Researcher: The target is a DNA-binding transcriptional regulator, or possibly one domain of it, and the site spans helices and loops. The binder is an antibody Fv.

Target: MRKKTDTQTARLIVDSLGGTTAVANICEVKPASVSGWLKSGMPEGRLLFLQKKFKRIPVIKHAVAN

Starting design: VH: QVQLVESGPGLVQPSQSLSITCTVSGFSMTGNDVHWVRQSPGKGLEWLGVISGSGATLYNAAFISRLSITKDNSKSQVFFKMNSLQPNDTAVYYCDRHSEDSYADVYWGQGTLVTVSA VL: DVLMTQSPLSLPVSLGDQASISCRSSQTLLVNDGETYLEWYLQKPGQSPKLLIYKVSNRAYGVPDRFSGSGSGTDFTLKISRVEAEDLGVYYCFQEMYFPATFGGGTKLEIK

Here is the predicted structure of the unmutated complex.
Amino acid sequence: MRKKTDTQTARLIVDSLGGTTAVANICEVKPASVSGWLKSGMPEGRLLFLQKKFKRIPVIKHAVAN
Amino acid sequence: QVQLVESGPGLVQPSQSLSITCTVSGFSMTGNDVHWVRQSPGKGLEWLGVISGSGATLYNAAFISRLSITKDNSKSQVFFKMNSLQPNDTAVYYCDRHSEDSYADVYWGQGTLVTVSA
Amino acid sequence: DVLMTQSPLSLPVSLGDQASISCRSSQTLLVNDGETYLEWYLQKPGQSPKLLIYKVSNRAYGVPDRFSGSGSGTDFTLKISRVEAEDLGVYYCFQEMYFPATFGGGTKLEIK
Repeated sequence: MRKKTDTQTARLIVDSLGGTTAVANICEVKPASVSGWLKSGMPEGRLLFLQKKFKRIPVIKHAVAN
Repeated sequence: QVQLVESGPGLVQPSQSLSITCTVSGFSMTGNDVHWVRQSPGKGLEWLGVISGSGATLYNAAFISRLSITKDNSKSQVFFKMNSLQPNDTAVYYCDRHSEDSYADVYWGQGTLVTVSA
Repeated sequence: DVLMTQSPLSLPVSLGDQASISCRSSQTLLVNDGETYLEWYLQKPGQSPKLLIYKVSNRAYGVPDRFSGSGSGTDFTLKISRVEAEDLGVYYCFQEMYFPATFGGGTKLEIK
């Protein structure tokens, strides 16, 4: 079973990085995939990827998937 | 001791590209983010972008079409390039270091004035 | 973008006075750990900005204890309990939780 953030955490991360298009570019996915994360939560693998890329950004650094 | 020094062209003609090198010492760039900020009388302090310790970049959307930030960890240098300069891009340009380990650790360079002739 | 609004724009004081500077954000600056990542900088004439306060109320290294920060949500305050000549300059609030990171417009602390 794959862990995800809650949707509020996904929104905070996406807003923190400058929006759906910015996150899609960073993660090399379609914007629709990021919009899906806003509805269902960010998958743990995507969160870990962002945490490796941006170790200082507080919203990303402190986010967890359950 | 942490030090950042910006080296830029001083004067740029309209529509030309700006290249600034930030040379850093006293810290490893792989554990630190380097931000770029400019300061002008008309717009005050504007954040332009960041390159993270891992080399990931974020750009202010207002600049993303003409801005590129790269780095060379082995030379302790960060490179700022902005295309299509206009007179309202006249500002003091700063690089500043933010530690991944501590929010108390922020150091700014002295800045370099870039004037775009009218 | 998160708009950071400072007041007053200019704050004339006598040396030894208490000074209070306000910063308001256009949206709440709160992460899931309950912390707020709001900073204050001082820029003295001819110098680059220097960090004074991080995470609302924590003094950076070497910052005298006459500086204190407070606030939550969208409303933040920097206080100087006893202004000294070295404190004169322009104070900026700053957020870097939501990119683009944004600065306030500045508050000039000056002798009346």

Modeller: Every gain, loss or lack of change described here is a computed estimate, and the structures are likewise predicted, not measured. H: and L: mark the antibody's heavy and light chains, each numbered sequentially, and target residues have no prefix.

Initially, CDR-H2 lies against Leu17, Lys53 and Phe54, CDR-L1 covers Pro58, Val59 and His62, and CDR-L3 meets Asp15 and Ser16. CDR-H3, H:Asp33 and L:Glu96 gather around Arg56 in a target loop.

Researcher: What does H:Ser54Asn do?

Modeller: Predicted binding is reduced. This CDR-H2 serine hydrogen-bonds to the Lys53 backbone. The longer asparagine may not fit that geometry, though the variant has no reliable pose to confirm it.

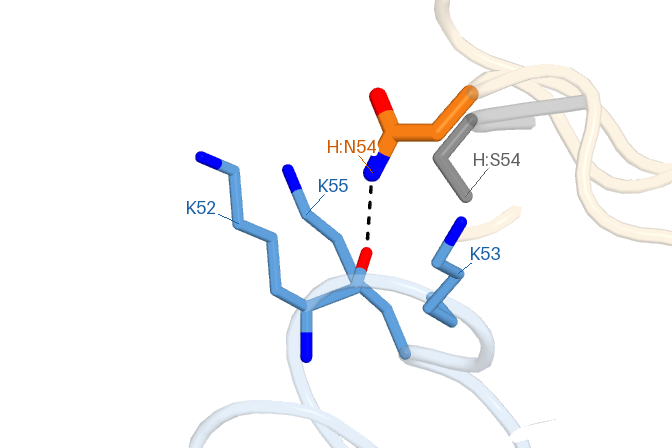
H:Ser54Asn near Lys52, Lys53 and Lys55, with the old side chain gray, the new one orange and target residues blue. These views use one predicted model apiece and draw its polar contacts as dashes; only those that persist from model to model count as bonds in the text.

Researcher: And H:Ala56Met + H:Tyr103Asp + L:Tyr37Leu?

Modeller: It scores far below the start. H:Ala56 rests against Lys53 and Phe54, both tyrosines touch Pro58, and H:Tyr103 in CDR-H3 also lies against Arg56 and hydrogen-bonds to its backbone. The new contacts are uncertain, but losing the rings may remove useful packing.

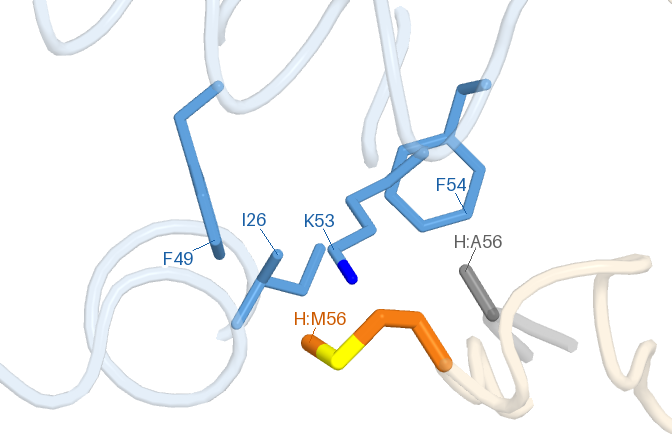
H:Ala56Met with Ile26, Phe49, Lys53 and Phe54.

Researcher: What about H:His98Arg + L:Met97Leu + L:Phe99Asn?

Modeller: Predicted affinity increases greatly, making this the best design so far. In CDR-L3, L:Leu97 trades methionine's backbone hydrogen bond to Ser16 for nonpolar contact with Pro58. L:Asn99 gives up phenylalanine's contact with Ile57 but keeps the backbone bond to Ser16, adds a hydrogen bond to the Leu17 backbone, and nestles against Leu17 and Gly18. Neighbouring L:Tyr98 shifts from Ser16 to Leu12.

In CDR-H3, H:Arg98 still touches Arg56, but loses histidine's hydrogen bond and brings like charges together. That suggests the gain comes from the light chain, although no mutation is isolated.

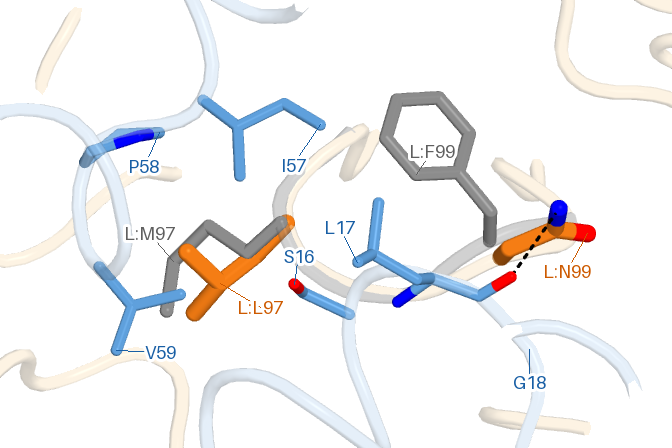
L:Phe99Asn and L:Met97Leu with Ser16, Leu17, Gly18, Ile57 and Pro58.

Researcher: With those three carried forward, what does H:Leu58Ser + L:Leu97Asn + L:Tyr98Gln do?

Modeller: The modelled interface deteriorates sharply. H:Leu58 covers Leu17 and Phe54, L:Leu97 meets Pro58, and L:Tyr98 lies along Leu12 and Asp15. The polar replacements cannot be placed reliably, and probably suit these largely nonpolar surfaces poorly.

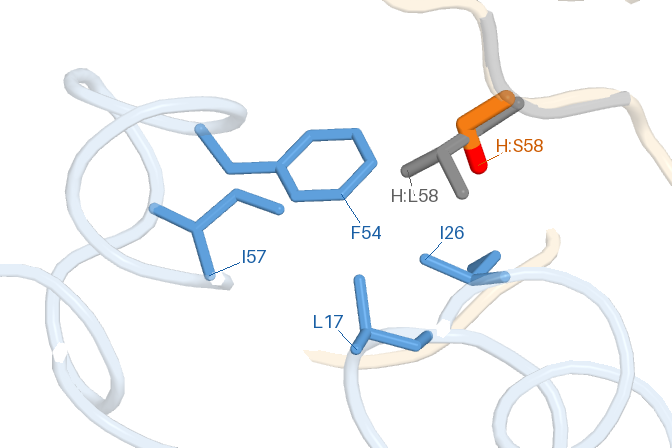
H:Leu58Ser overlaid on the earlier pose, with Leu17, Ile26, Phe54 and Ile57.

Researcher: How does H:Arg98Tyr + H:Tyr103Lys + L:Glu39Asp fare?

Modeller: Predicted binding is greatly reduced. All three original residues contact Arg56, L:Glu39 of CDR-L1 through a salt bridge. Lysine may repel Arg56 and the shorter aspartate may not reach it, but the arrangement is unresolved.

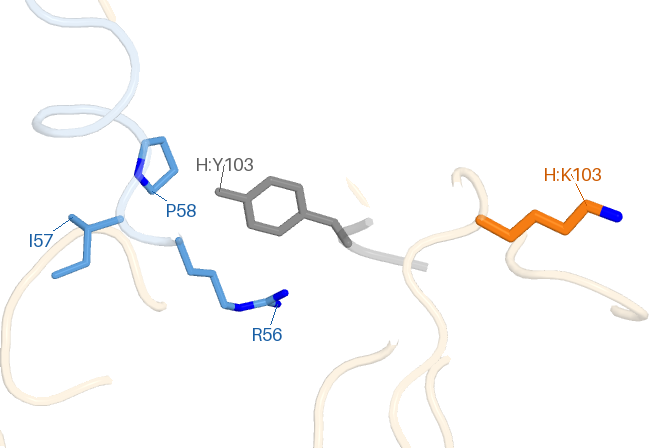
H:Tyr103Lys overlaid on the earlier pose, with Arg56, Ile57 and Pro58.

Researcher: And H:Val34Ile?

Modeller: Predicted binding is essentially unchanged, and the mutation is not kept. Neither side chain at this CDR-H1 position makes lasting contact with the target, which may be why an extra carbon matters little.

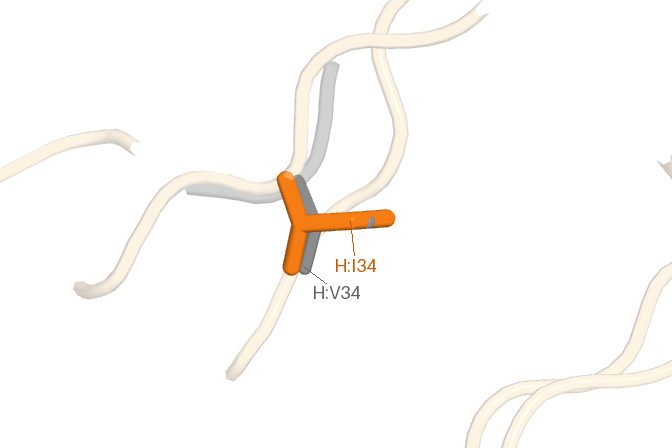
H:Val34Ile, with no target residue near enough to draw.

Researcher: What about H:Tyr103Leu + L:Asn32His + L:Asp33Ile?

Modeller: The predicted effect is strongly negative. In CDR-L1, L:Asn32 hydrogen-bonds to Thr9 and L:Asp33 touches His62. Leucine lacks the ring and hydroxyl that H:Tyr103 presents to Arg56, a plausible cost, but no dependable pose shows what replaces these contacts.

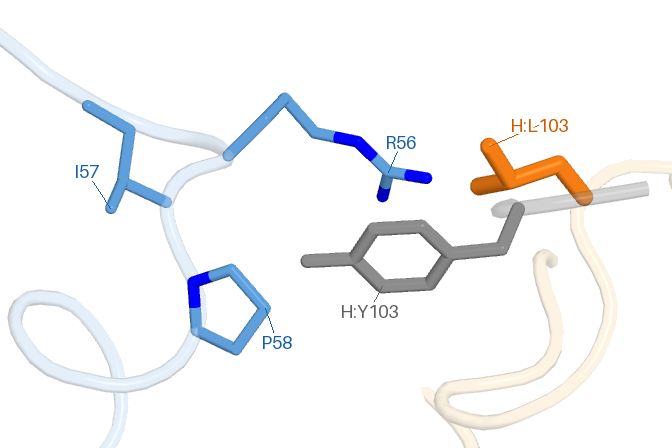
H:Tyr103Leu beside Arg56, Ile57 and Pro58.

Researcher: What happens with H:Asp33Tyr?

Modeller: Predicted affinity decreases steeply. This CDR-H1 aspartate sits against Arg56. Tyrosine's placement is uncertain, but it may crowd the arginine while removing a favourable negative charge.

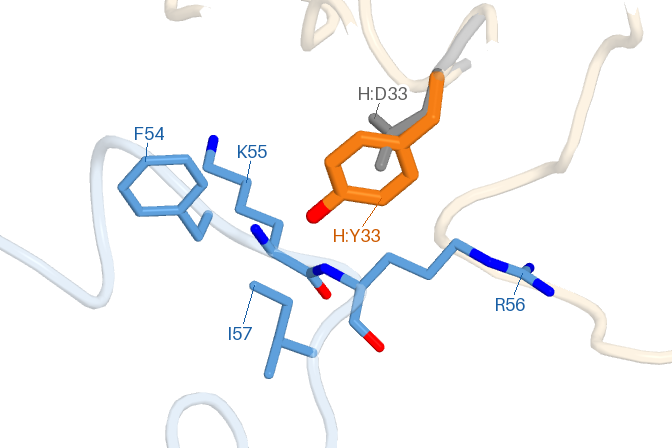
H:Asp33Tyr overlaid on the earlier pose, with Phe54, Lys55, Arg56 and Ile57.

Researcher: And L:Glu96Tyr?

Modeller: It scores far below the best design so far. The CDR-L3 glutamate forms a salt bridge with Arg56, whereas tyrosine only grazes Arg56, Ile57 and Pro58. Such marginal contact apparently cannot replace the charge pairing.

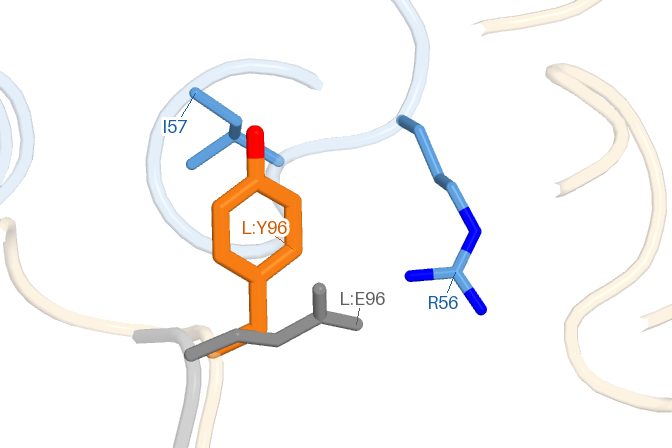
L:Glu96Tyr beside Arg56 and Ile57.

Researcher: What does H:Arg98Glu + L:Leu97Phe + L:Tyr98His give?

Modeller: A large decrease in predicted affinity. Glutamate removes the like charge beside Arg56, which looks helpful, yet no trustworthy pose emerges. Disturbed light-chain packing at Pro58, Leu12 and Asp15 could be responsible, so the charge reversal cannot be judged alone.

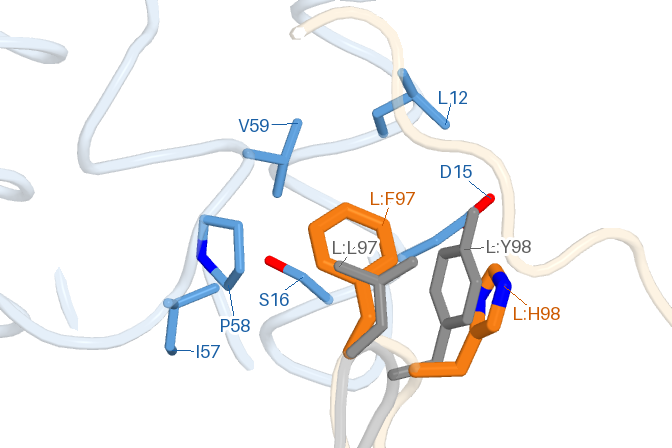
L:Leu97Phe and L:Tyr98His overlaid on the earlier pose, with Leu12, Asp15, Ser16, Pro58 and Val59.

Researcher: How about H:Ser54Gly + H:Leu58Phe + L:Glu96Leu?

Modeller: The modelled interface deteriorates severely. The mutations remove the hydroxyl facing Lys53 and the acid paired with Arg56, and enlarge the side chain against Leu17 and Phe54. The new contacts are unknown, but a cost from losing the acid would agree with L:Glu96Tyr.

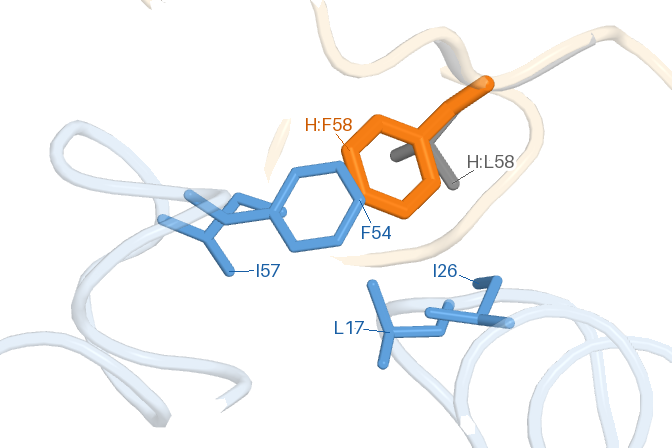
H:Leu58Phe overlaid on the earlier pose, with Leu17, Ile26, Phe54 and Ile57.

Researcher: And L:Asn99His?

Modeller: Predicted binding is much reduced. Asparagine fits against Leu17 and Gly18 and bonds to the backbone there. Histidine can also form hydrogen bonds, but it has no settled placement, and its ring may be too bulky.

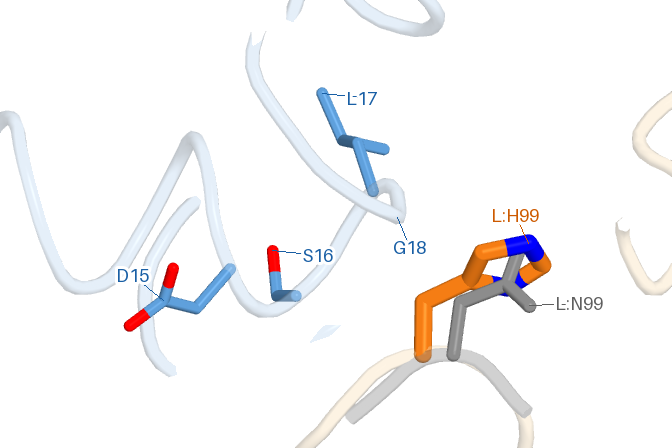
L:Asn99His overlaid on the earlier pose, with Asp15, Ser16, Leu17 and Gly18.

Researcher: What about H:Ser52Trp + H:Ser102Asp + L:Tyr98Asp?

Modeller: The predicted effect is large and negative. H:Ser52 in CDR-H2 hydrogen-bonds to the Lys53 backbone, H:Ser102 only brushes Arg56, and L:Tyr98 lies against Leu12 and Asp15. With the pose unresolved, crowding by tryptophan and repulsion between L:Asp98 and Asp15 are only possibilities.

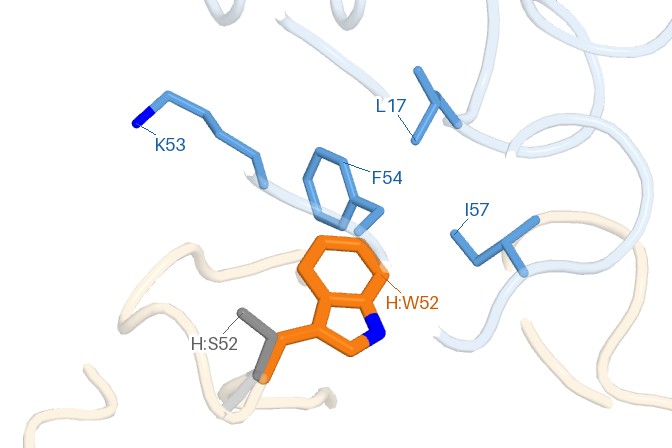
H:Ser52Trp overlaid on the earlier pose, with Leu17, Lys53, Phe54 and Ile57.

Researcher: How does L:Asn99Asp fare?

Modeller: Predicted affinity decreases sharply. Aspartate matches asparagine in size, but is charged and lacks the amide hydrogen-bond donor. Its contacts are uncertain, but together with the histidine result, this suggests that the Leu17 backbone favours a compact, neutral donor.

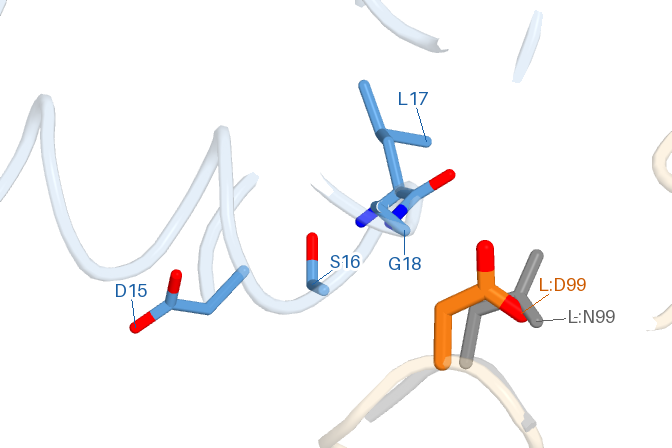
L:Asn99Asp overlaid on the earlier pose, with Asp15, Ser16, Leu17 and Gly18.

Researcher: And H:Ser54Met + H:Tyr103Asp + L:Tyr37Asn?

Modeller: This variant scores far below the best design so far. H:Met54 touches Lys52 and Lys53 but loses serine's hydrogen bond. H:Asp103 gains a salt bridge to Arg56, giving up tyrosine's packing and its bond to the backbone. L:Asn37 still meets Pro58, while L:Val31 loses Val59 and L:Leu97 loses Pro58. Another salt bridge seems insufficient to offset these losses.

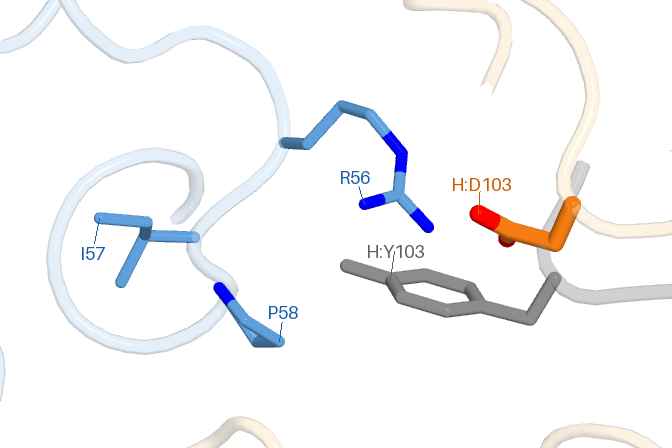
H:Tyr103Asp beside Arg56, Ile57 and Pro58.

Researcher: What does H:Ser52Gly + H:Tyr103Val + L:Glu39Phe do?

Modeller: Predicted binding is greatly reduced. H:Gly52 and L:Phe39 make no persistent target contact, so a hydrogen bond to Lys53 and a salt bridge to Arg56 disappear. H:Val103 scarcely reaches Arg56 and no longer meets Pro58. Any of these losses could contribute.

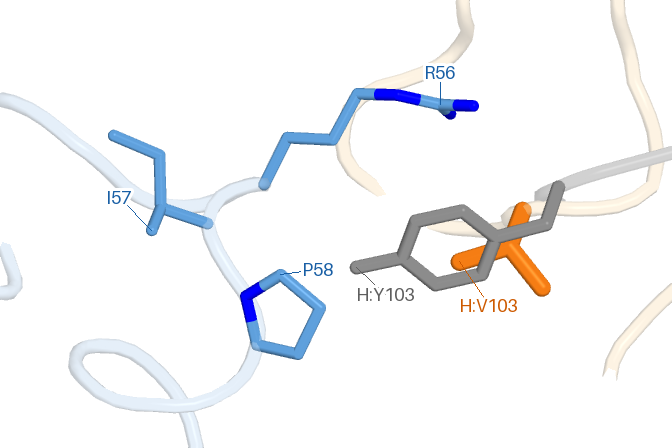
H:Tyr103Val beside Arg56, Ile57 and Pro58.

Researcher: And L:Asn32Ser?

Modeller: Predicted binding is improved, and the mutation is kept. Asparagine's hydrogen bond to Thr9 goes, and the smaller serine makes only glancing contact with His62. These contacts do not explain the gain.

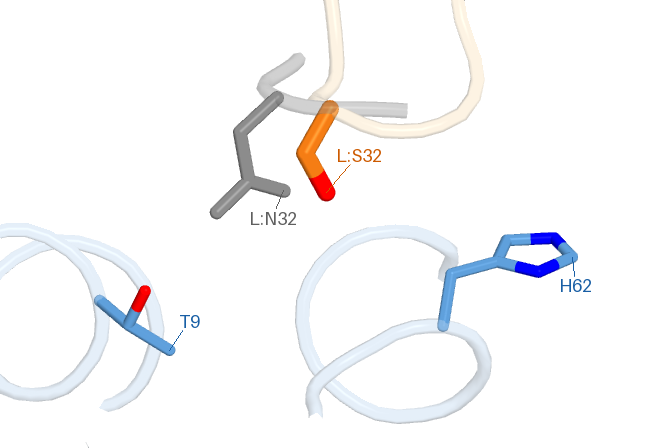
L:Asn32Ser with Thr9 and His62.

Researcher: Which design is best overall?

Modeller: The one carrying H:His98Arg + L:Asn32Ser + L:Met97Leu + L:Phe99Asn. It scores far above the start, with a confidently predicted interface. Here L:Leu97 also reaches Val59, and the L:Asn99 backbone pairs with Asp15 instead of Ser16.

Final design: VH: QVQLVESGPGLVQPSQSLSITCTVSGFSMTGNDVHWVRQSPGKGLEWLGVISGSGATLYNAAFISRLSITKDNSKSQVFFKMNSLQPNDTAVYYCDRRSEDSYADVYWGQGTLVTVSA VL: DVLMTQSPLSLPVSLGDQASISCRSSQTLLVSDGETYLEWYLQKPGQSPKLLIYKVSNRAYGVPDRFSGSGSGTDFTLKISRVEAEDLGVYYCFQELYNPATFGGGTKLEIK

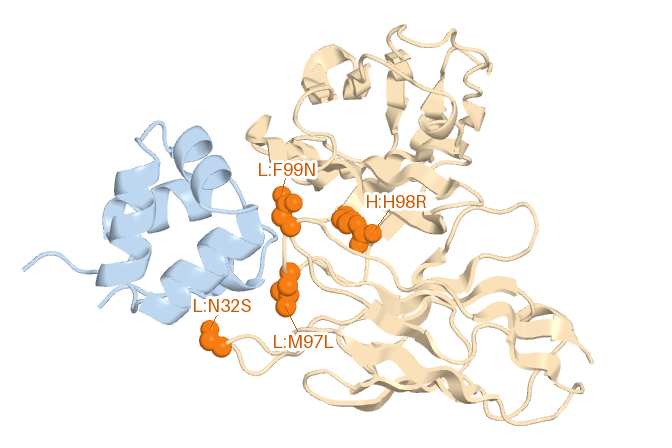
The final complex, with the target pale blue, the binder pale orange and side chains that differ from the start as orange spheres.

Researcher: What does this target want from a binder?

Modeller: The predictions favour surrounding Arg56 with acids at L:Glu96, L:Glu39 and H:Asp33, plus H:Tyr103 for aromatic packing and a hydrogen bond. They favour small, neutral donors facing the target backbone: H:Ser52 and H:Ser54 at Lys53, and L:Asn99 at Leu17. Nonpolar packing completes the site, with H:Leu58 on Leu17 and Phe54, L:Tyr98 on Leu12, and L:Val31, L:Tyr37 and L:Leu97 around Pro58. Serine is preferred to asparagine at L:32, for unclear reasons.

Single mutations argue most directly against replacing H:Asp33 or L:Glu96 with tyrosine, lengthening H:Ser54, or putting a ring or an acid at L:Asn99. The predictions also disfavour removing the interface tyrosines and leucines, though that evidence comes only from combined mutations.